# Pairing a minibinder with the strands of an adhesin head domain

An exposed β-strand offers backbone hydrogen bonds to almost any strand that can lie beside it. The chemical problem for a binder is to select one alignment while fitting its side chains to the neighboring surface. Here that surface, a mixture of strands and glycine- and serine-rich loops, belonged to a putative auto-transporter adhesin head GIN domain-containing protein from Cytophagales.

Target sequence, possibly a single domain of the protein: MKTSVSGSGKVMAADLVTEKCEVRISGSGDVEVNVQEELTSKISGSGDIRYKGEPKRVNNHSSGSGSVRKM

Starting minibinder, 94 residues: GPFRFDSISVNYDPDAADPDRPYADPVEVSFRRDGRTYPVYLPATGYIRIRQTLDGNRPVLEFIFLDAETFQRYRRAIRAAFPGERVRVIFRPQ

Folding the sequences together gives this model.
């Protein structure tokens, strides 16, 4: 498959502060969240998750080449 | 109270189709406020920013699109997904 920007959308929600957030990516895509207590992330593919905040608990589950990182 | 993310699922498969929808909408976002849950479907392409502002003491959930085509395609369905809530769908080019 040819690489296409239109095939990997972006959801940027770092300006929406929340306590707990669960992010699931199956495939590719970019997600930004702002989380203050707990982030649960599940990636099966090559998507990326970036987060703001200082969550007390970060639970990352990845079965591909995607990443979860603090902004 | 304020809006919270409940969950977000991003599925990208260019060969996949959902027969129950006229277009592929692989991004599902769930919001929660005051015991109510609002599922919202968003496009897999383009750039969407989501934020919460206040109008007086009432939270306003804002969806800001950087692309005019996805804005026009989704603005009505997004507003309809939050009955009784203050939601704005905004087109803001870069």
């Amino acid at each position: 498959m040819k690489t296409s920007v239109s095939g990997s959308g972006k959801v940027m929600a770092a300006d929406l502060v929340t306590e707990k957030c669960e992010v699931r990516i199956s495939g590719s895509g970019d997600v930004e969240v702002n989380v203050q207590e707990e982030l649960t992330s599940k990636i099966s593919g090559s998507g990326d998750i970036r987060y703001k905040g200082e969550p007390k608990r970060v639970n990352n589950h990845s079965s591909g080449s995607g990443s979860v990182r603090k902004m | 109270g304020p809006f919270r993310f409940d969950s977000i699922s991003v599925n990208y498969d260019p060969d996949a189709a959902d027969p129950d929808r006229p277009y592929a909408d692989p991004v599902e976002v769930s919001f929660r406020r005051d015991g109510r849950t609002y599922p919202v479907y968003l496009p897999a392409t383009g750039y969407i920013r989501i934020r919460q502002t206040l109008d007086g003491n009432r939270p306003v959930l804002e969806f800001i699109f950087l692309d005019a085509e996805t804005f026009q395609r989704y603005r009505r369905a997004i507003r309809a997904a939050f009955p009784g809530e203050r939601v704005r769908v905004i087109f803001r080019p870069q």

At the outset, binder strand 1 paired through I8 and V10 with the backbone of target E22 and R24. Binder strand 4 and the preceding loop paired with target G9, K10 and M12, while binder F5, F31 and Q52 gathered around target L16. All structures and binding effects described here were computed, and none was measured.

## Round 1: V10I

V10I, in binder strand 1, ranked better than the starting design. Isoleucine kept valine's backbone hydrogen bond to target R24, extended the pairing to S26 and packed against I25 and V31. Binder R49 also gained contact with target M12. The extra carbon probably reached a hydrophobic patch while preserving the β-branching that suits a strand. I10 was carried forward.

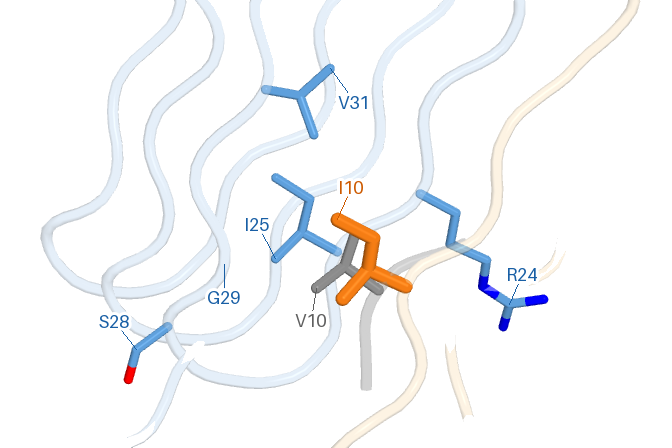
V10I near target R24, I25 and V31, with the old side chain gray, the new one orange and target residues blue. These views use one predicted model apiece and draw its polar contacts as dashes; the description keeps to bonds found in a majority of the models.

## Round 2: Q52L

With Q52L in strand 4, the binder underperformed in silico. Glutamine had rested against target L16, whereas the variant could not be placed reliably. Leucine might seem a natural partner for another leucine, and the contacts did not explain the loss. Q52 stayed.

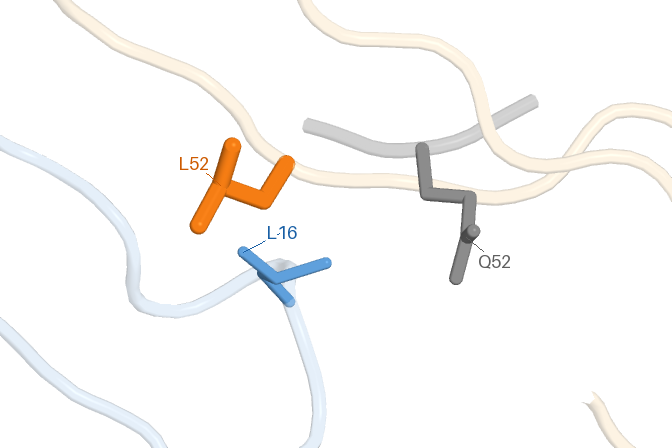
Q52L beside target L16, with the variant overlaid on the earlier pose.

## Round 3: S9T

The strand 1 substitution S9T made binding more likely, by the model, and was kept. Serine had grazed target R24; in a shifted pose, threonine grazed K2 and T3. Binder R51 gained contact with target D15, while binder F5 lost target T18 and V33, and binder I8 lost target V11. Threonine's preference for strands may have mattered more than its faint contacts.

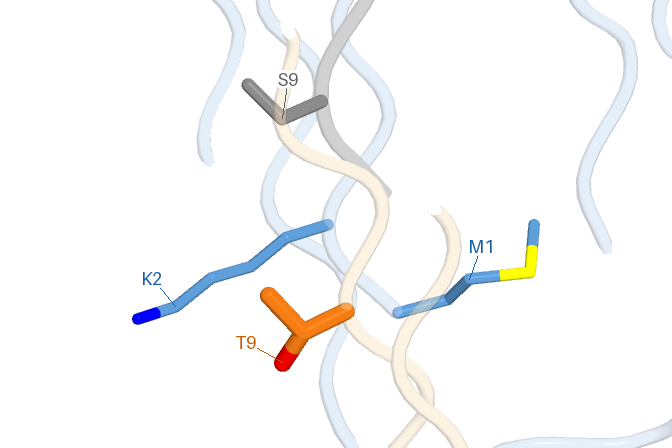
S9T near target M1 and K2, with the old binder overlaid on the new pose.

## Round 4: Y12A

Y12A, further along strand 1, ranked worse than the best design so far and was dropped. Tyrosine had lain against target S6, whereas alanine made a backbone hydrogen bond to S28. The binder moved, gaining hydrogen bonds to target V17, T18 and R24 but losing packing at D15 and L16. The added bonds apparently did not compensate for the missing ring and packing.

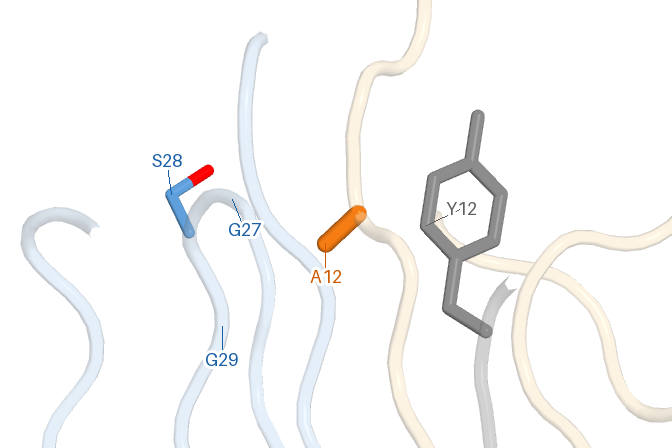
Y12A near target G27, S28 and G29, with the old binder in the new pose.

## Round 5: I10L

The isomeric substitution I10L underperformed badly in silico. In the best design so far, I10 paired with the backbone of target S4. Leucine paired with R24 instead, and binder R51 lost target D15. Since the two side chains are equal in size, the position of the branch probably mattered. Isoleucine remained.

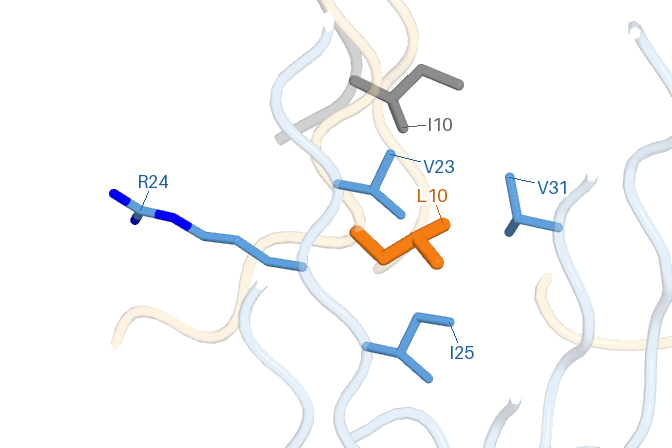
I10L near target V23, R24, I25 and V31, with the old binder in the new pose.

## Round 6: I10V and Y12L

Together, I10V and Y12L ranked far worse and were discarded. As the pose shifted, binder position 10 traded its bond to target S4 for pairing with R24 and S26 and packing against I25 and V31. Binder position 12 left target S6 for G27 and G29. Both side chains had shrunk, but their effects could not be separated.

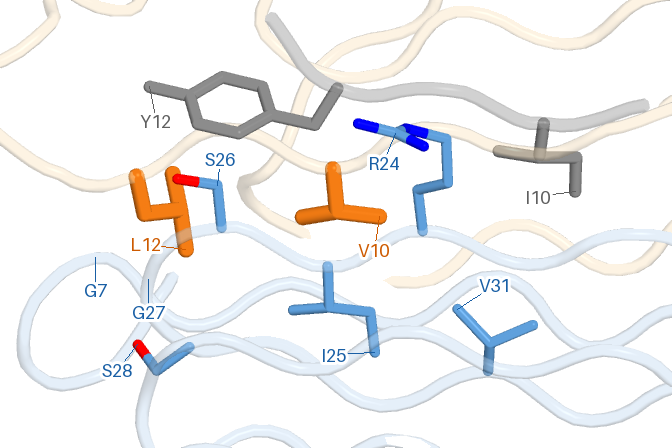
I10V and Y12L near target R24, I25, S26, G27 and V31, with the old binder in the new pose.

## Round 7: F5M and Q52L

Combining F5M in strand 1 with Q52L left the design far less likely to bind, by the model. Binder F5 had leaned on target L16, and binder Q52 had brushed target D15 and L16. The variant had no dependable pose and was set aside. Q52L had already been unfavorable alone, so the loss could not be assigned to methionine.

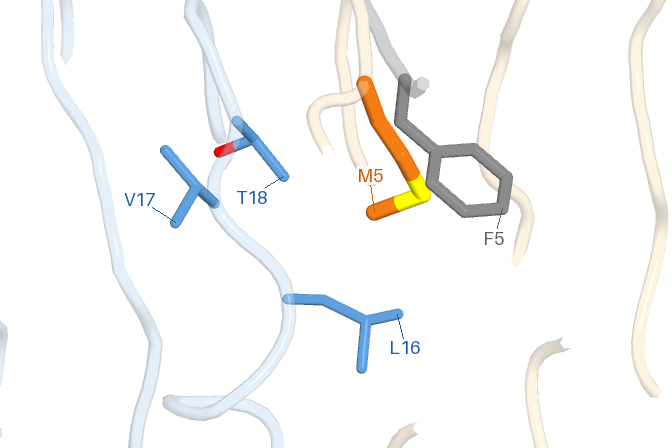
F5M beside target L16, V17 and T18.

## Round 8: F3L and G46V

The loop substitutions F3L and G46V outperformed the best design so far in silico, and both were adopted. Neither residue at binder position 3 touched the target consistently. Binder V46 preserved glycine's backbone bond to target K10, and nearby binder I48 gained packing against target V11. Valine may have stiffened the approach to strand 4, although neither substitution was tested alone.

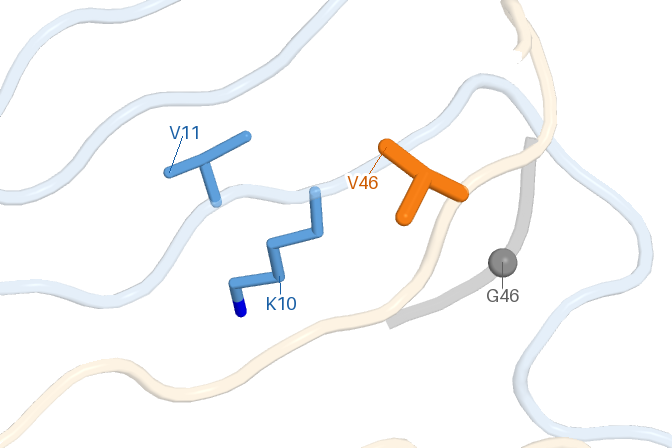
G46V beside target K10 and V11.

## Round 9: I8L

I8L, in strand 1, ranked far worse, so I8 stayed. Isoleucine had packed against target L16 and T18 while pairing with K20 and E22. Leucine touched target M1 and L16 but lacked that pairing, and binder T9 and I10 lost packing against target E22 and V23. As at position 10, moving the branch away from the backbone seemed to unsettle the strand.

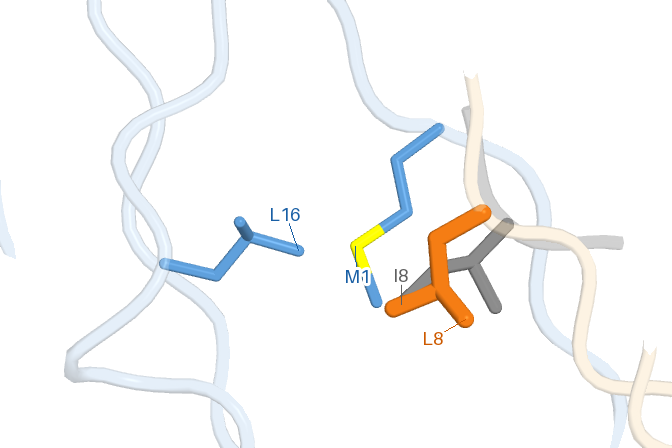
I8L near target M1 and L16, with the old binder in the new pose.

## Round 10: I10W and R49M

The design bearing I10W and R49M underperformed by a wide margin in silico and was not kept. Binder I10 had by now paired with target E22 and R24 and packed against V23 and V31. Tryptophan instead paired with target S4 and lay against V5 and S6, in a shifted pose that cost binder I8 its packing. Binder M49, like arginine, contacted target M12. Bulk at position 10 was a plausible cause, though not an isolated one.

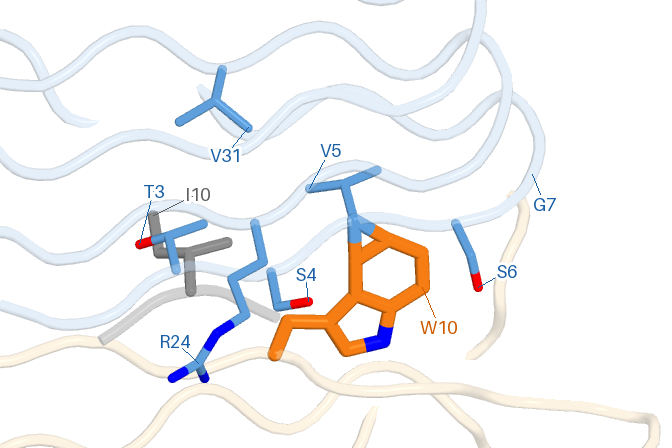
I10W with target S4, V5, S6, R24 and V31.

## Round 11: F5Y

By the model, F5Y made binding much less likely, and F5 was retained. Phenylalanine had packed against target L16 and paired with the backbone of E19; the tyrosine variant found no reliable placement. Its hydroxyl may have been hard to accommodate in a close, nonpolar contact.

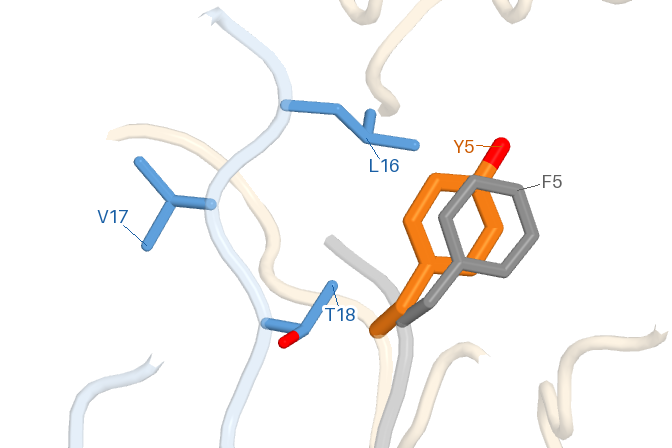
F5Y near target L16, V17 and T18, with the variant overlaid on the earlier pose.

## Round 12: P14Y

The loop substitution P14Y ranked about the same and was not adopted. Proline had rested on target S26, which tyrosine only skimmed, and binder I8 lost contact with target L16. Neither contact appeared decisive here.

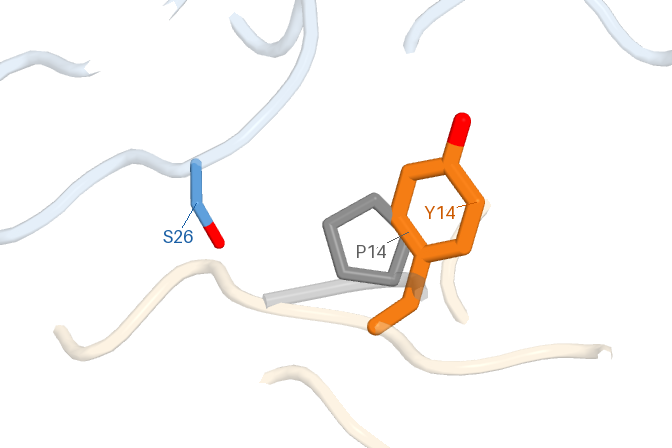
P14Y beside target S26.

## Round 13: D6N and N11D

With D6N and N11D in strand 1, the design ranked better, and both were carried forward. Binder position 6 went from backbone pairing with target K20 to a glancing contact, and position 11 lost its light touch on target R24. Binder I10 also lost target V23. The pair moved a negative charge along the strand, but the contacts did not explain the gain.

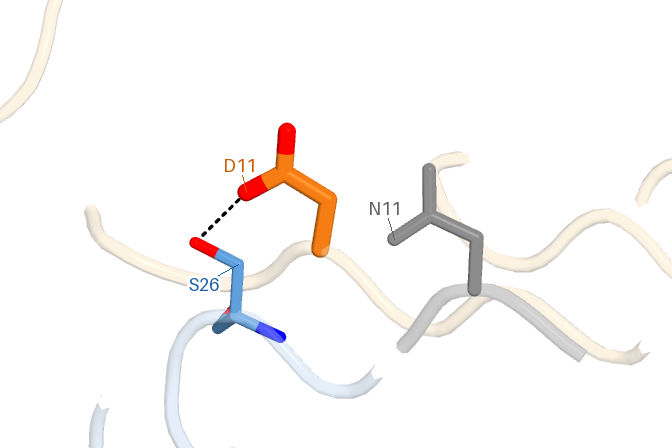
N11D near target S26, with the old binder in the new pose.

## Round 14: Y12A and V27F

Y12A together with V27F, in strand 2, strongly underperformed in silico and was rejected. Binder Y12 had packed against target S6 and paired with S26, while binder V27 had just reached target V11. No trustworthy pose emerged to show how the removal of one ring and the addition of another each contributed.

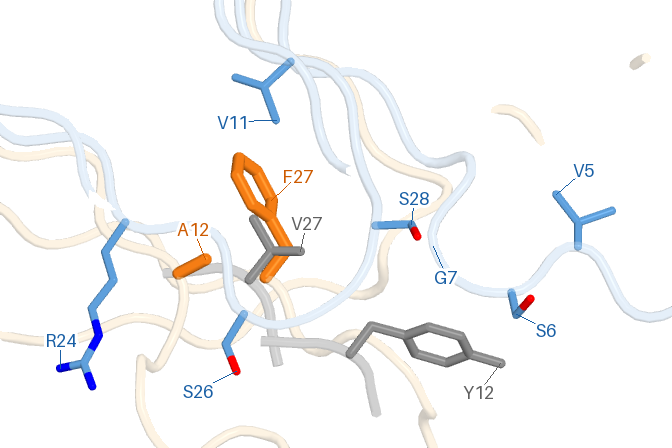
Y12A and V27F near target S6, V11 and S26, with the variant overlaid on the earlier pose.

## Round 15: Y12Q

Y12Q ranked far worse, leaving tyrosine in place. Glutamine gave up the pairing with target S26 and settled along the S6–S8 loop, hydrogen bonding to S6 and S8. Binder F31 meanwhile lost target L16. As with alanine, new polar contacts seemed a poor replacement for the aromatic side chain.

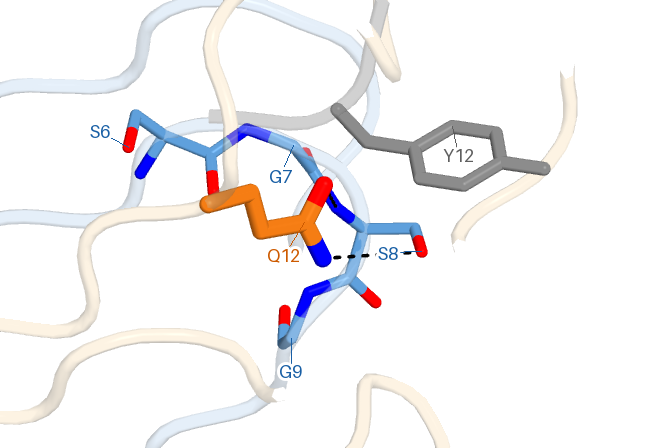
Y12Q near target S6, G7, S8 and G9, with the old binder in the new pose.

## Round 16: V27F

On its own, V27F made the design far less likely to bind, by the model, and it was discarded. Valine had made only marginal contact with target V11, and the variant could not be positioned with confidence. The ring may have crowded the interface or the binder's own fold. This substitution could have sufficed for the loss in round 14.

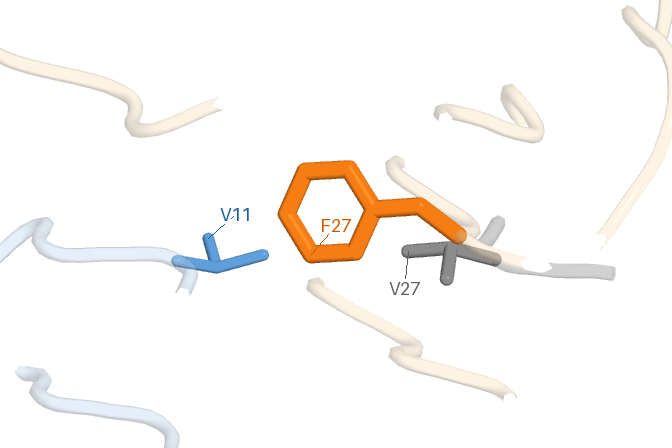
V27F beside target V11, with the variant overlaid on the earlier pose.

## What this target wants from a binder

The best design overall came from round 13 and carried F3L, D6N, S9T, V10I, N11D and G46V. It ranked far better than the start, with a confidently predicted interface.

Final sequence: GPLRFNSITIDYDPDAADPDRPYADPVEVSFRRDGRTYPVYLPATVYIRIRQTLDGNRPVLEFIFLDAETFQRYRRAIRAAFPGERVRVIFRPQ

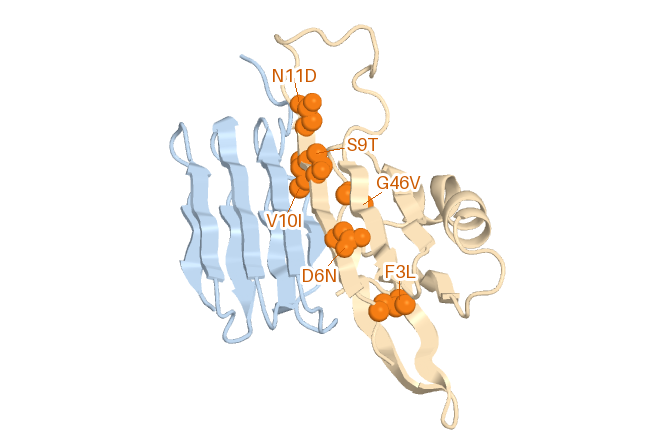
The final complex, with the target pale blue, the binder pale orange and side chains that differ from the start as orange spheres.

The predictions favored backbone pairing along two stretches. Binder I8, I10 and Y12 paired with target E22, R24 and S26, while binder A44, V46, I48 and I50 followed target G9, K10 and M12. Binder F5, F31 and L61 surrounded target L16, binder R49 and L66 covered target M12, and binder R4 formed a salt bridge with target E19.

On the binder, the model preferred β-branched residues in strand 1 (isoleucine at 8 and 10, threonine at 9), along with phenylalanine at 5, tyrosine at 12, compact valine at 27 and glutamine at 52. L3 with V46, and N6 with D11, were supported only as pairs. The predictions argued against leucine at 8, 10 or 52, a hydroxyl on the ring at 5, phenylalanine at 27 and loss of the ring at 12, even when new hydrogen bonds appeared in its place.